Q: The target is the EIF2a-like PKR inhibitor from Chordopoxvirinae: MSRKSDLAFCYVFPEIDELTKGIVILKNGELYVKLIDYGLDGFIVDYWNVNQERFEKIRKKLVGKVIKVKVIRTDKVKGYIDVRKVTSI

The starting nanobody is: EVQLVESGGGVVQPGGSLRLSCAASGFTVSDYTMYWYRQAAGIERELIARINDDGIILYVDSVKGRFTISRDNSENTMYLQMNSLRAEDTGLYYCAKAVGKEPGRVDRIWGQGTLVTVSS

The predicted pose of the binder on its target:
């Protein structure tokens, strides 16, 4: 057992199709959202088709902002979460 | 079966060049978003470059202007041309294939990696 605090707060994953909020971060060259209610990072899938210039503008606009996202896939073994940005009113 | 095999890694002096290859089998490279990542000791795997099925390319800031991603459909191979190499470019280089239309972290298929060492 490494540390008591790590074990006292079991990691709870969001459910598929759940709507939730997070703060956009740049992590290892990619856009993620740090999910406020979970303390886990979700990979933002929306920007796979944007060019270099467009990606830089999106990064500058969004990093540090709170956005709403939909959870679309999870892998609890690897700890991965994929999310889509919610753009509807 | 889907397979990705990286090659072309090696030892090179600072300022040198290397060309990495990602040979694919079981799918056509131009039909999917493809990626290059690297992993240096003590840090998480980081994105270097990607090319989507429409040929739209993205590079991270640390390699922009020095590295070039490309693909050759006749060889079913993706490449990474690395110029002006620096010590911080040292690491294990992976190619990866997206699965599906909304490529995410969960469904990605990875190669085994090829080692690049930049030292004198």
């Amino acid at each position: 057992m490494s540390r008591k605090s790590d074990l006292a707060f079991c990691y709870v994953f969001p459910e598929i199709d759940e709507l939730t909020k997070g703060i956009v971060i740049l992590k290892n060259g990619e856009l993620y959202v740090k999910l406020i209610d979970y303390g886990l990072d979700g990979f933002i899938v929306d920007y796979w088709n944007v060019n270099q210039e467009r990606f830089e503008k999106i990064r500058k606009k969004l990093v540090g902002k709170v956005i709403k996202v939909k959870v679309i896939r999870t892998d609890k073994v690897k700890g991965y979460i994929d999310v889509r940005k919610v753009t509807s009113i | 079966e889907v397979q990705l095999v990286e090659s072309g890694g090696g030892v090179v002096q600072p300022g040198g060049s290397l060309r990495l290859s990602c040979a694919a089998s079981g799918f056509t490279v131009s039909d999917y978003t493809m990626y290059w990542y690297r992993q240096a000791a003590g840090i998480e795997r980081e994105l270097i470059a990607r090319i989507n099925d429409d040929g739209i390319i993205l590079y991270v800031d640390s390699v922009k202007g020095r590295f070039t991603i490309s693909r050759d459909n006749s060889e079913n191979t993706m490449y990474l041309q690395m110029n002006s190499l620096r010590a911080e470019d040292t690491g294990l280089y992976y190619c990866a294939k997206a699965v599906g239309k909304e490529p995410g972290r969960v469904d990605r298929i990875w190669g085994q990696g090829t080692l690049v060492t930049v030292s004198s």

A: All structures and binding outcomes here are computational predictions, and none has been measured.

Q: Numbering each chain sequentially, the first trial changes the binder's glycine 104 to tyrosine and arginine 105 to histidine, in CDR3. Gly104 only grazes the target. Arg105 forms a salt bridge with target Glu30, hydrogen-bonds to Tyr32, lies against Phe43 and Tyr80, and bonds through its backbone to Asp82. What happens?

A: Predicted affinity decreases. Tyr104 rests on target Val45, but His105 only touches target Asp82, and binder Glu102 loses contacts too. Giving up arginine's broad reach may be the cost, though either mutation could contribute.

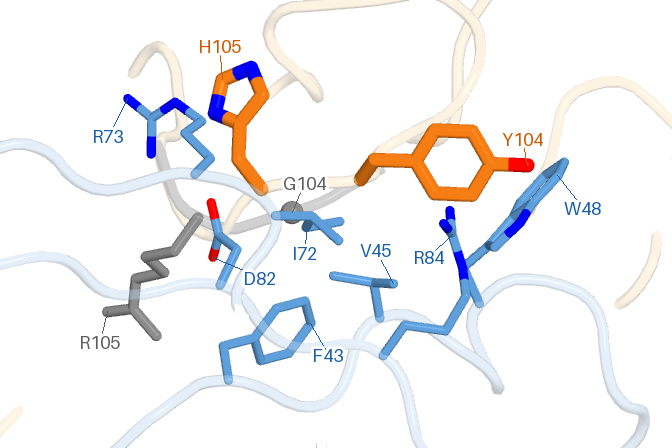
Glycine 104 to tyrosine and arginine 105 to histidine, with old side chains gray, new ones orange, and target residues including Phe43, Val45 and Asp82 blue. Each close-up shows one of several predicted models, with close polar atoms joined by dashes; the description keeps to bonds found in a majority of the models.

Q: What about arginine 105 to aspartate with tyrosine 59 to glutamine? In CDR2, Tyr59's backbone hydrogen-bonds to target Gln52.

A: The design ranks far worse, with no reliable binding geometry. Aspartate near the target's acidic Glu30 and Asp82 is plausibly repelled, but its effect isn't isolated.

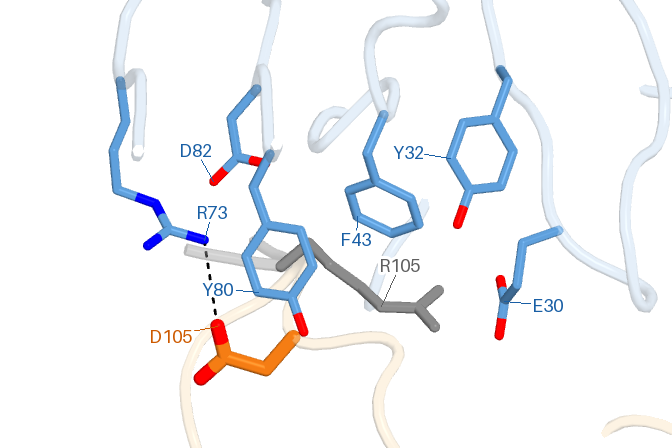
Arginine 105 to aspartate, near target Glu30, Phe43 and Asp82.

Q: Binder Pro103 lies against target Trp48, and binder Asp107 pairs with target Arg73. How do proline 103 to leucine and aspartate 107 to glutamine fare?

A: Predicted affinity falls sharply, and the binder cannot be placed with confidence. Losing proline's rigidity, the salt bridge or both may unsettle CDR3.

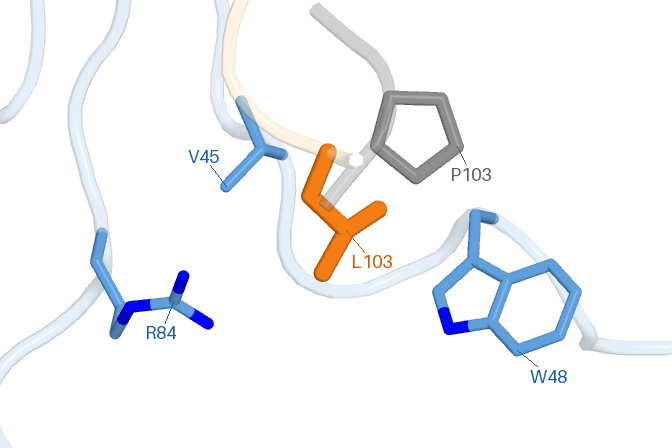
Proline 103 to leucine, beside target Val45, Trp48 and Arg84.

Q: And leucine 58 to phenylalanine alone? This CDR2 leucine sits against target Phe55.

A: It is expected to be a much weaker binder. Phe58 touches target Gln52 and Phe55, and CDR3 gains contacts with target Arg73, but binder Arg50 and Asn52 stop packing against target Trp48. The larger ring probably shifts the neighbouring interface.

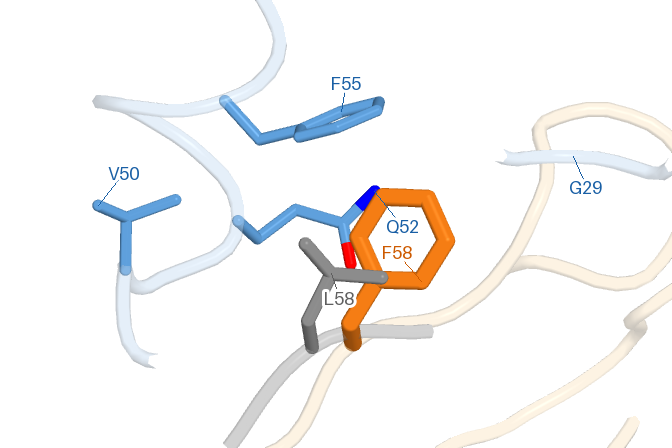
Leucine 58 to phenylalanine, with target Gln52 and Phe55.

Q: Next come isoleucine 57 to serine and valine 106 to methionine. Ile57 brushes target Asn51 and Gln52. Val106 nestles among target Arg73, Thr74, Asp75, Tyr80 and Asp82, with a backbone hydrogen bond to Asp82.

A: The pair is predicted to destabilize the complex. Ser57 stays peripheral, while Met106 keeps only target Tyr80. That suggests compact, branched valine fits these strands better than a long, flexible chain.

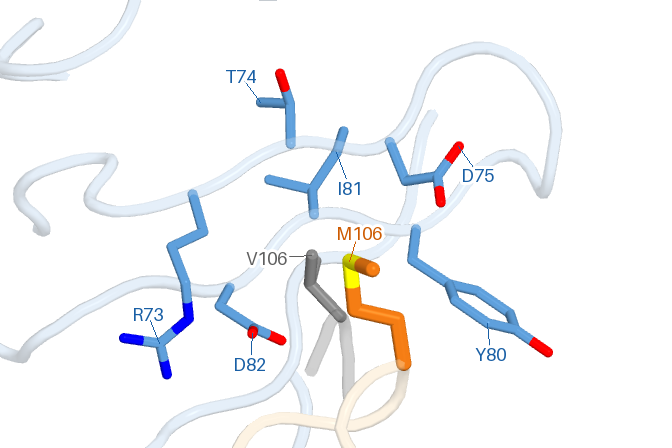
Valine 106 to methionine, among target Arg73, Tyr80 and Asp82.

Q: What does tyrosine 59 to leucine do, given that backbone bond to target Gln52?

A: It ranks worse. The bond survives and binder Asn52 gains one to target Asn49, but binder Arg105 loses its salt bridge to target Glu30. The local contacts don't explain the decline.

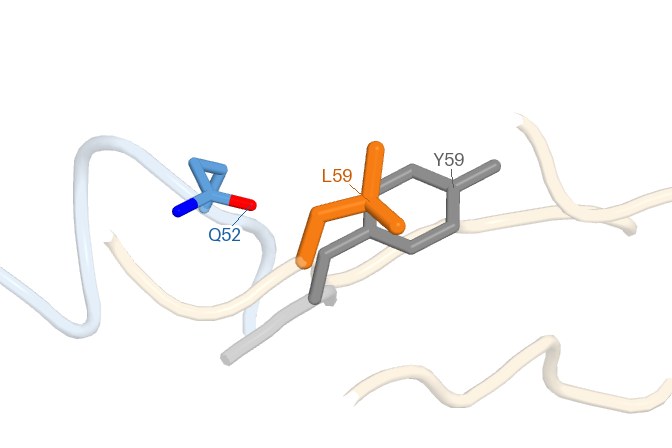
Tyrosine 59 to leucine, beside target Gln52.

Q: How about arginine 105 to tyrosine, replacing the side chain that spans target Glu30, Tyr32, Phe43 and Tyr80?

A: Predicted affinity rises, making this the running best. Tyr105 gives up the polar links to target Glu30 and Tyr32 but keeps the packing against Phe43 and Tyr80 and the backbone bond to Asp82. Covering this aromatic patch seems to matter more than carrying a charge.

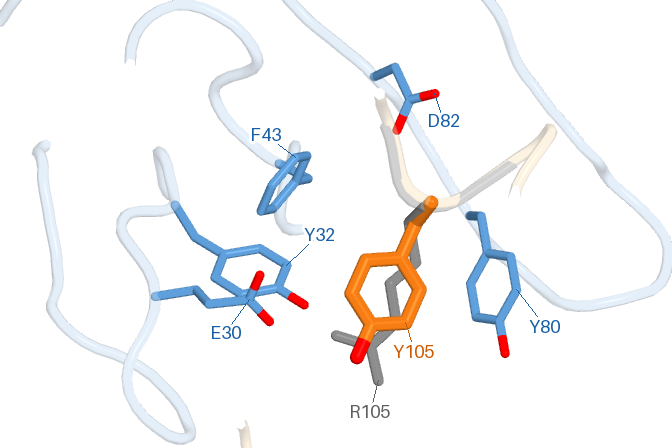
Arginine 105 to tyrosine, with target Glu30, Phe43 and Tyr80.

Q: From there, what of isoleucine 57 to threonine, at the interface edge, with tyrosine 105 to serine, on that patch?

A: Predicted affinity falls. Thr57 remains marginal, and Ser105 hydrogen-bonds to target Asp82 but leaves Phe43 and Tyr80. Serine is probably too small and polar to cover them.

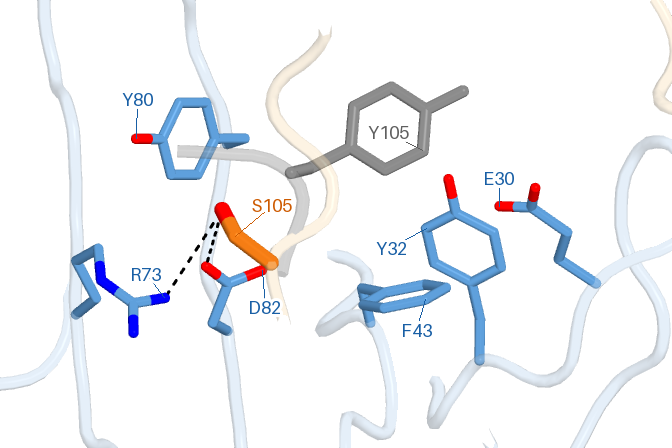
Tyrosine 105 to serine, near target Phe43, Tyr80 and Asp82.

Q: Target Trp48 touches binder Asn52 and hydrogen-bonds to the backbone of binder Lys101. What follows from asparagine 52 to aspartate and lysine 101 to leucine?

A: A much weaker binder is expected, and no dependable complex emerges. Both mutations make the binder more negative near target Trp48, but the cause is unresolved.

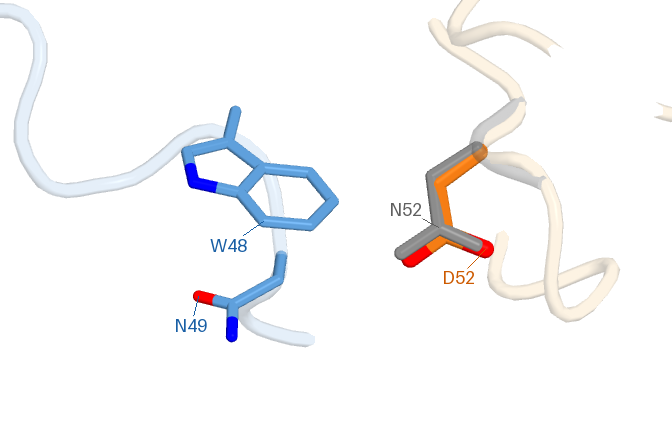
Asparagine 52 to aspartate, overlaid on the earlier pose beside target Trp48 and Asn49.

Q: And lysine 101 to proline alone, at that same backbone bond?

A: Predicted affinity is essentially unchanged, so the running best keeps lysine. Pro101 only skims target Trp48, which suggests the bond is dispensable.

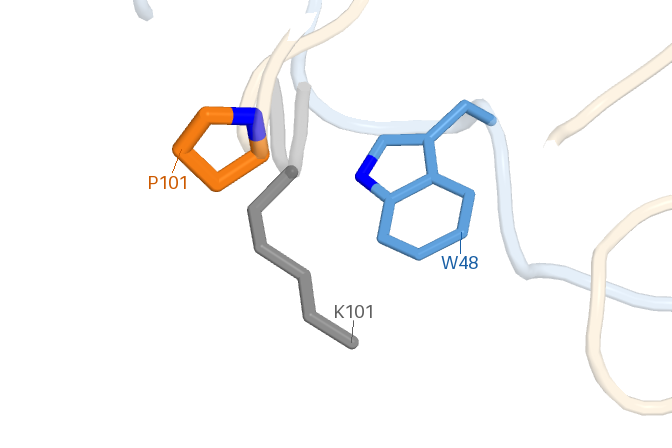
Lysine 101 to proline, next to target Trp48.

Q: Suppose threonine 33 to alanine accompanies tyrosine 105 to serine. Thr33, in CDR1, hardly reaches target Trp48, while Tyr105 covers the aromatic patch.

A: That ranks worse. Ala33 settles against target Trp48, but Ser105 again bonds to target Asp82 without covering Phe43 or Tyr80. The repeated pattern points toward serine, although it never appears alone.

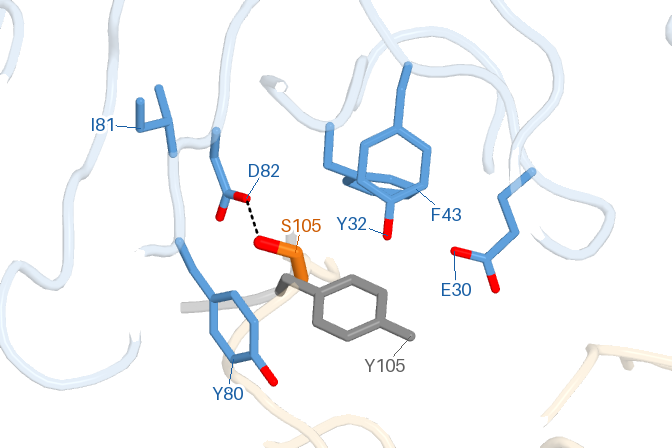
Tyrosine 105 to serine, with target Phe43, Tyr80, Ile81 and Asp82.

Q: What about lysine 101 to glutamate, beside target Trp48, with tyrosine 105 to proline, on the patch?

A: Predicted affinity decreases steeply. Glu101 just grazes target Arg73. Pro105 still touches target Phe43 and Tyr80, but both it and binder Val106 lack the backbone bonds to target Asp82. Proline has no amide hydrogen and restricts the backbone, so it may disrupt this pairing.

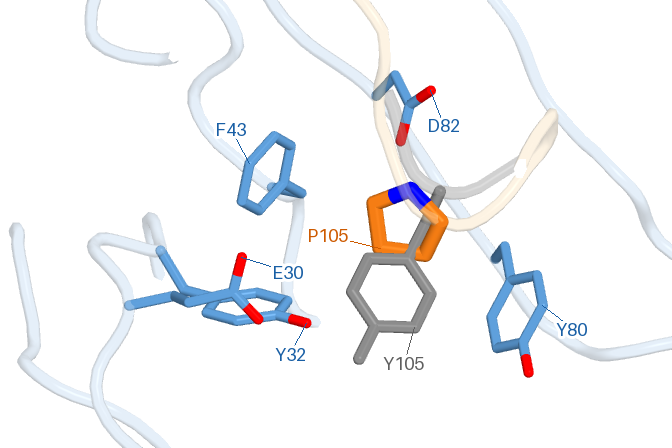
Tyrosine 105 to proline, near target Phe43, Tyr80 and Asp82.

Q: And valine 99 to threonine with tyrosine 105 to isoleucine? Val99 has no consistent target contact, unlike Tyr105 on the patch.

A: These are predicted to stabilize the complex, and both enter the running best. Ile105 preserves the packing against target Phe43 and Tyr80 and the backbone bond to Asp82, while Thr99 makes no lasting contact. Branched isoleucine may favor an extended backbone, but the contacts don't show which mutation helps.

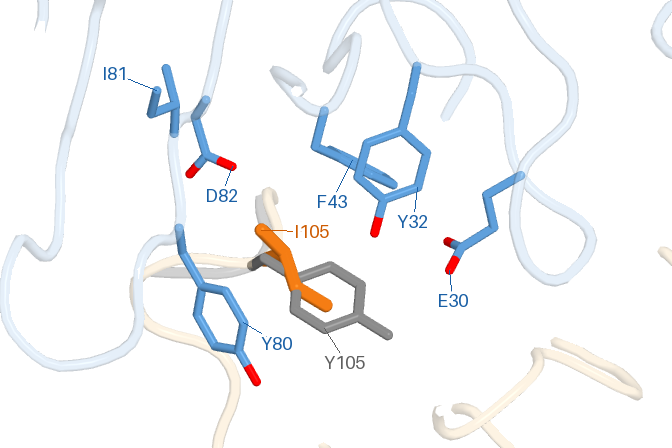
Tyrosine 105 to isoleucine, beside target Phe43, Tyr80 and Asp82.

Q: Binder Arg50, in CDR2, lies against target Trp48 and hydrogen-bonds to the target backbone at Tyr47, Trp48 and Val50. How does arginine 50 to serine fare?

A: It ranks far worse, with no convincing docked arrangement. Serine is probably too short to reach that loop's carbonyls.

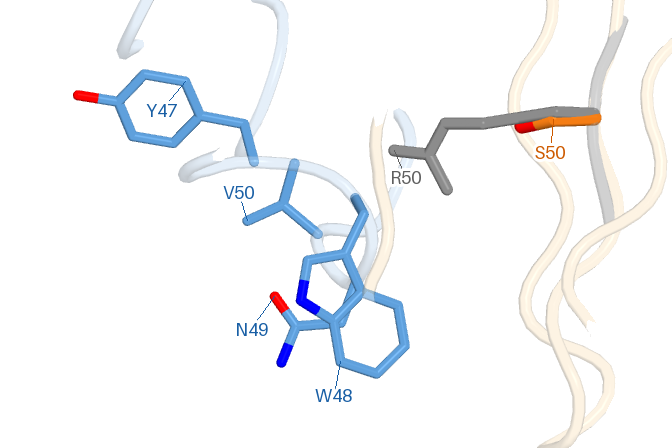
Arginine 50 to serine, overlaid on the earlier pose with target Tyr47, Trp48 and Val50.

Q: What of isoleucine 56 to histidine and isoleucine 57 to asparagine? Ile56 rests on target Asn51, and Ile57 lightly touches target Asn51 and Gln52.

A: Predicted affinity increases, and the running best takes both. His56 still meets target Asn51, and Asn57 stays peripheral. Binder Asn52 trades target Trp48 for packing and a hydrogen bond with Asn49, while binder Leu58 adds target Gln52. Polar residues may suit this polar edge, though neither mutation can be credited alone.

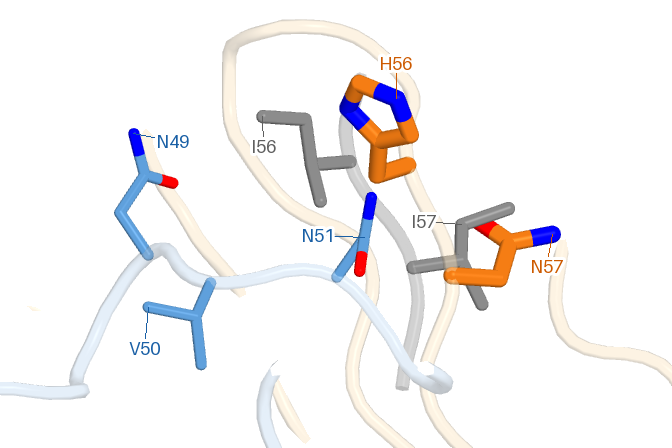
Isoleucine 56 to histidine and isoleucine 57 to asparagine, near target Asn49, Val50 and Asn51.

Q: Binder Arg50 now bonds to the target backbone at Tyr47 and Val50. What does arginine 50 to valine do?

A: Predicted affinity falls a long way, and the binder's placement becomes uncertain. Valine's side chain cannot donate hydrogen bonds, which likely leaves the loop unheld.

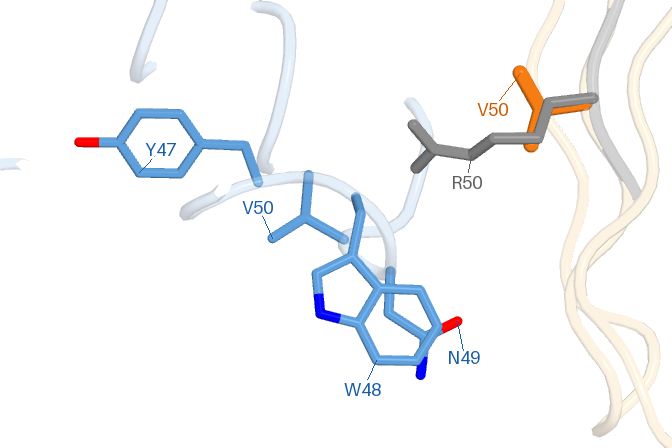
Arginine 50 to valine, superimposed on the earlier pose beside target Tyr47 and Val50.

Q: And arginine 50 to glycine, at that loop, with leucine 58 to glutamine, where leucine contacts target Gln52 and Phe55?

A: This is predicted to destabilize the complex greatly, leaving no trustworthy structure. Judging by the other mutations at 50, losing arginine could suffice, so glutamine's share is unknown.

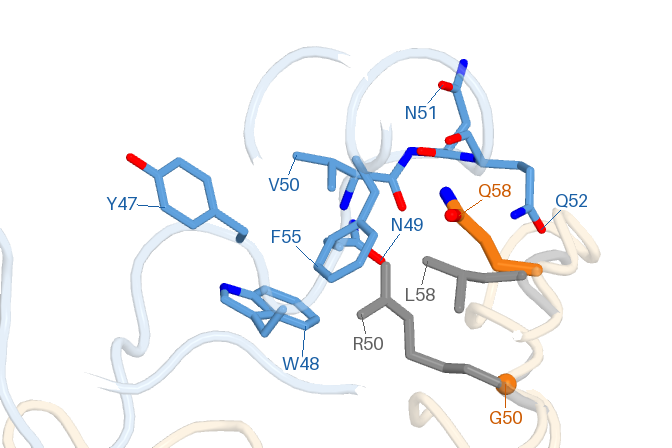
Arginine 50 to glycine and leucine 58 to glutamine, overlaid on the earlier pose with target Tyr47, Val50 and Phe55.

Q: Binder Arg108 makes a salt bridge with target Glu30. What happens with arginine 108 to glycine?

A: The variant is expected to be a far weaker binder, with no well-defined binding mode. With isoleucine at 105, Arg108 is the binder's remaining charge partner for target Glu30, which may explain its importance. Glycine could also loosen CDR3.

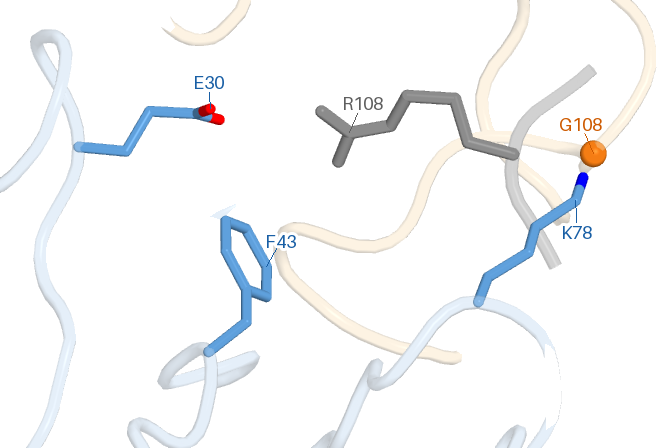
Arginine 108 to glycine, superimposed on the earlier pose near target Glu30, Phe43 and Lys78.

Q: How about asparagine 52 to phenylalanine and glycine 104 to arginine? Asn52 bonds to target Asn49's backbone, and Gly104 skims target Phe43, Val45, Arg73 and Asp82.

A: The pair ranks far worse, and its contacts cannot be assigned reliably. Both mutations add bulk where space may be tight, and either could be responsible.

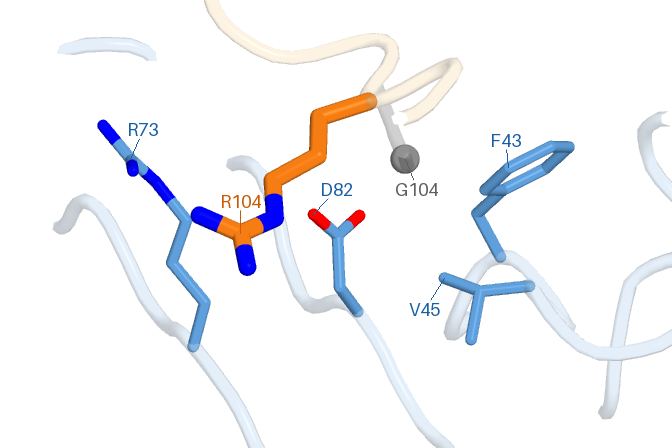
Glycine 104 to arginine, among target Phe43, Val45, Arg73 and Asp82.

Q: Which design is best overall?

A: The one carrying isoleucine 56 to histidine, isoleucine 57 to asparagine, valine 99 to threonine and arginine 105 to isoleucine. It ranks far better than the start, with a confidently predicted interface.

Its sequence is: EVQLVESGGGVVQPGGSLRLSCAASGFTVSDYTMYWYRQAAGIERELIARINDDGHNLYVDSVKGRFTISRDNSENTMYLQMNSLRAEDTGLYYCAKATGKEPGIVDRIWGQGTLVTVSS

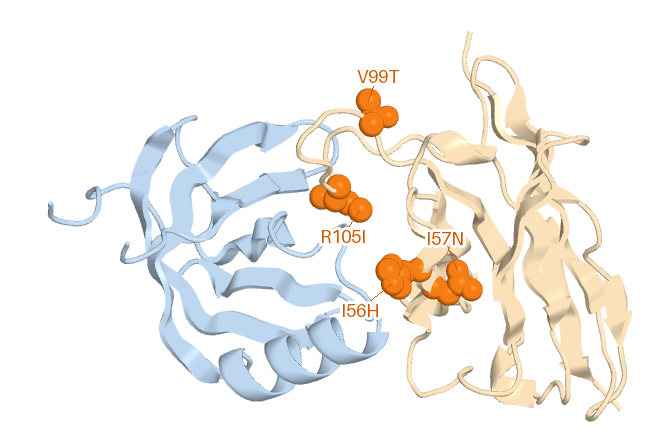
The whole final complex, with the target pale blue, the binder pale orange and side chains that differ from the start as orange spheres.

Q: What does this target want from a binder?

A: In CDR3, the predictions favor a sizeable hydrophobic residue at 105 against target Phe43 and Tyr80, and compact valine at 106, both with backbones free to bond to target Asp82. Complementary charges surround them: binder Arg108 with target Glu30, binder Asp107 with target Arg73, and binder Glu102 with target Arg84. Of these charges, only Arg108 is tested alone.

In CDR2, they favor arginine at 50 to reach the target's loop backbone, leucine at 58 against target Phe55, and tyrosine at 59, with polar residues welcome as a pair at 56 and 57. The binder's framework also holds target Asn28 and Glu30, though no trial probes it.

They disfavor shortening Arg50, stripping away Arg108 and enlarging Leu58 to phenylalanine. Less certainly, because the evidence comes from paired mutations, they argue against serine, aspartate or proline at 105, methionine at 106 and bulky side chains at 104.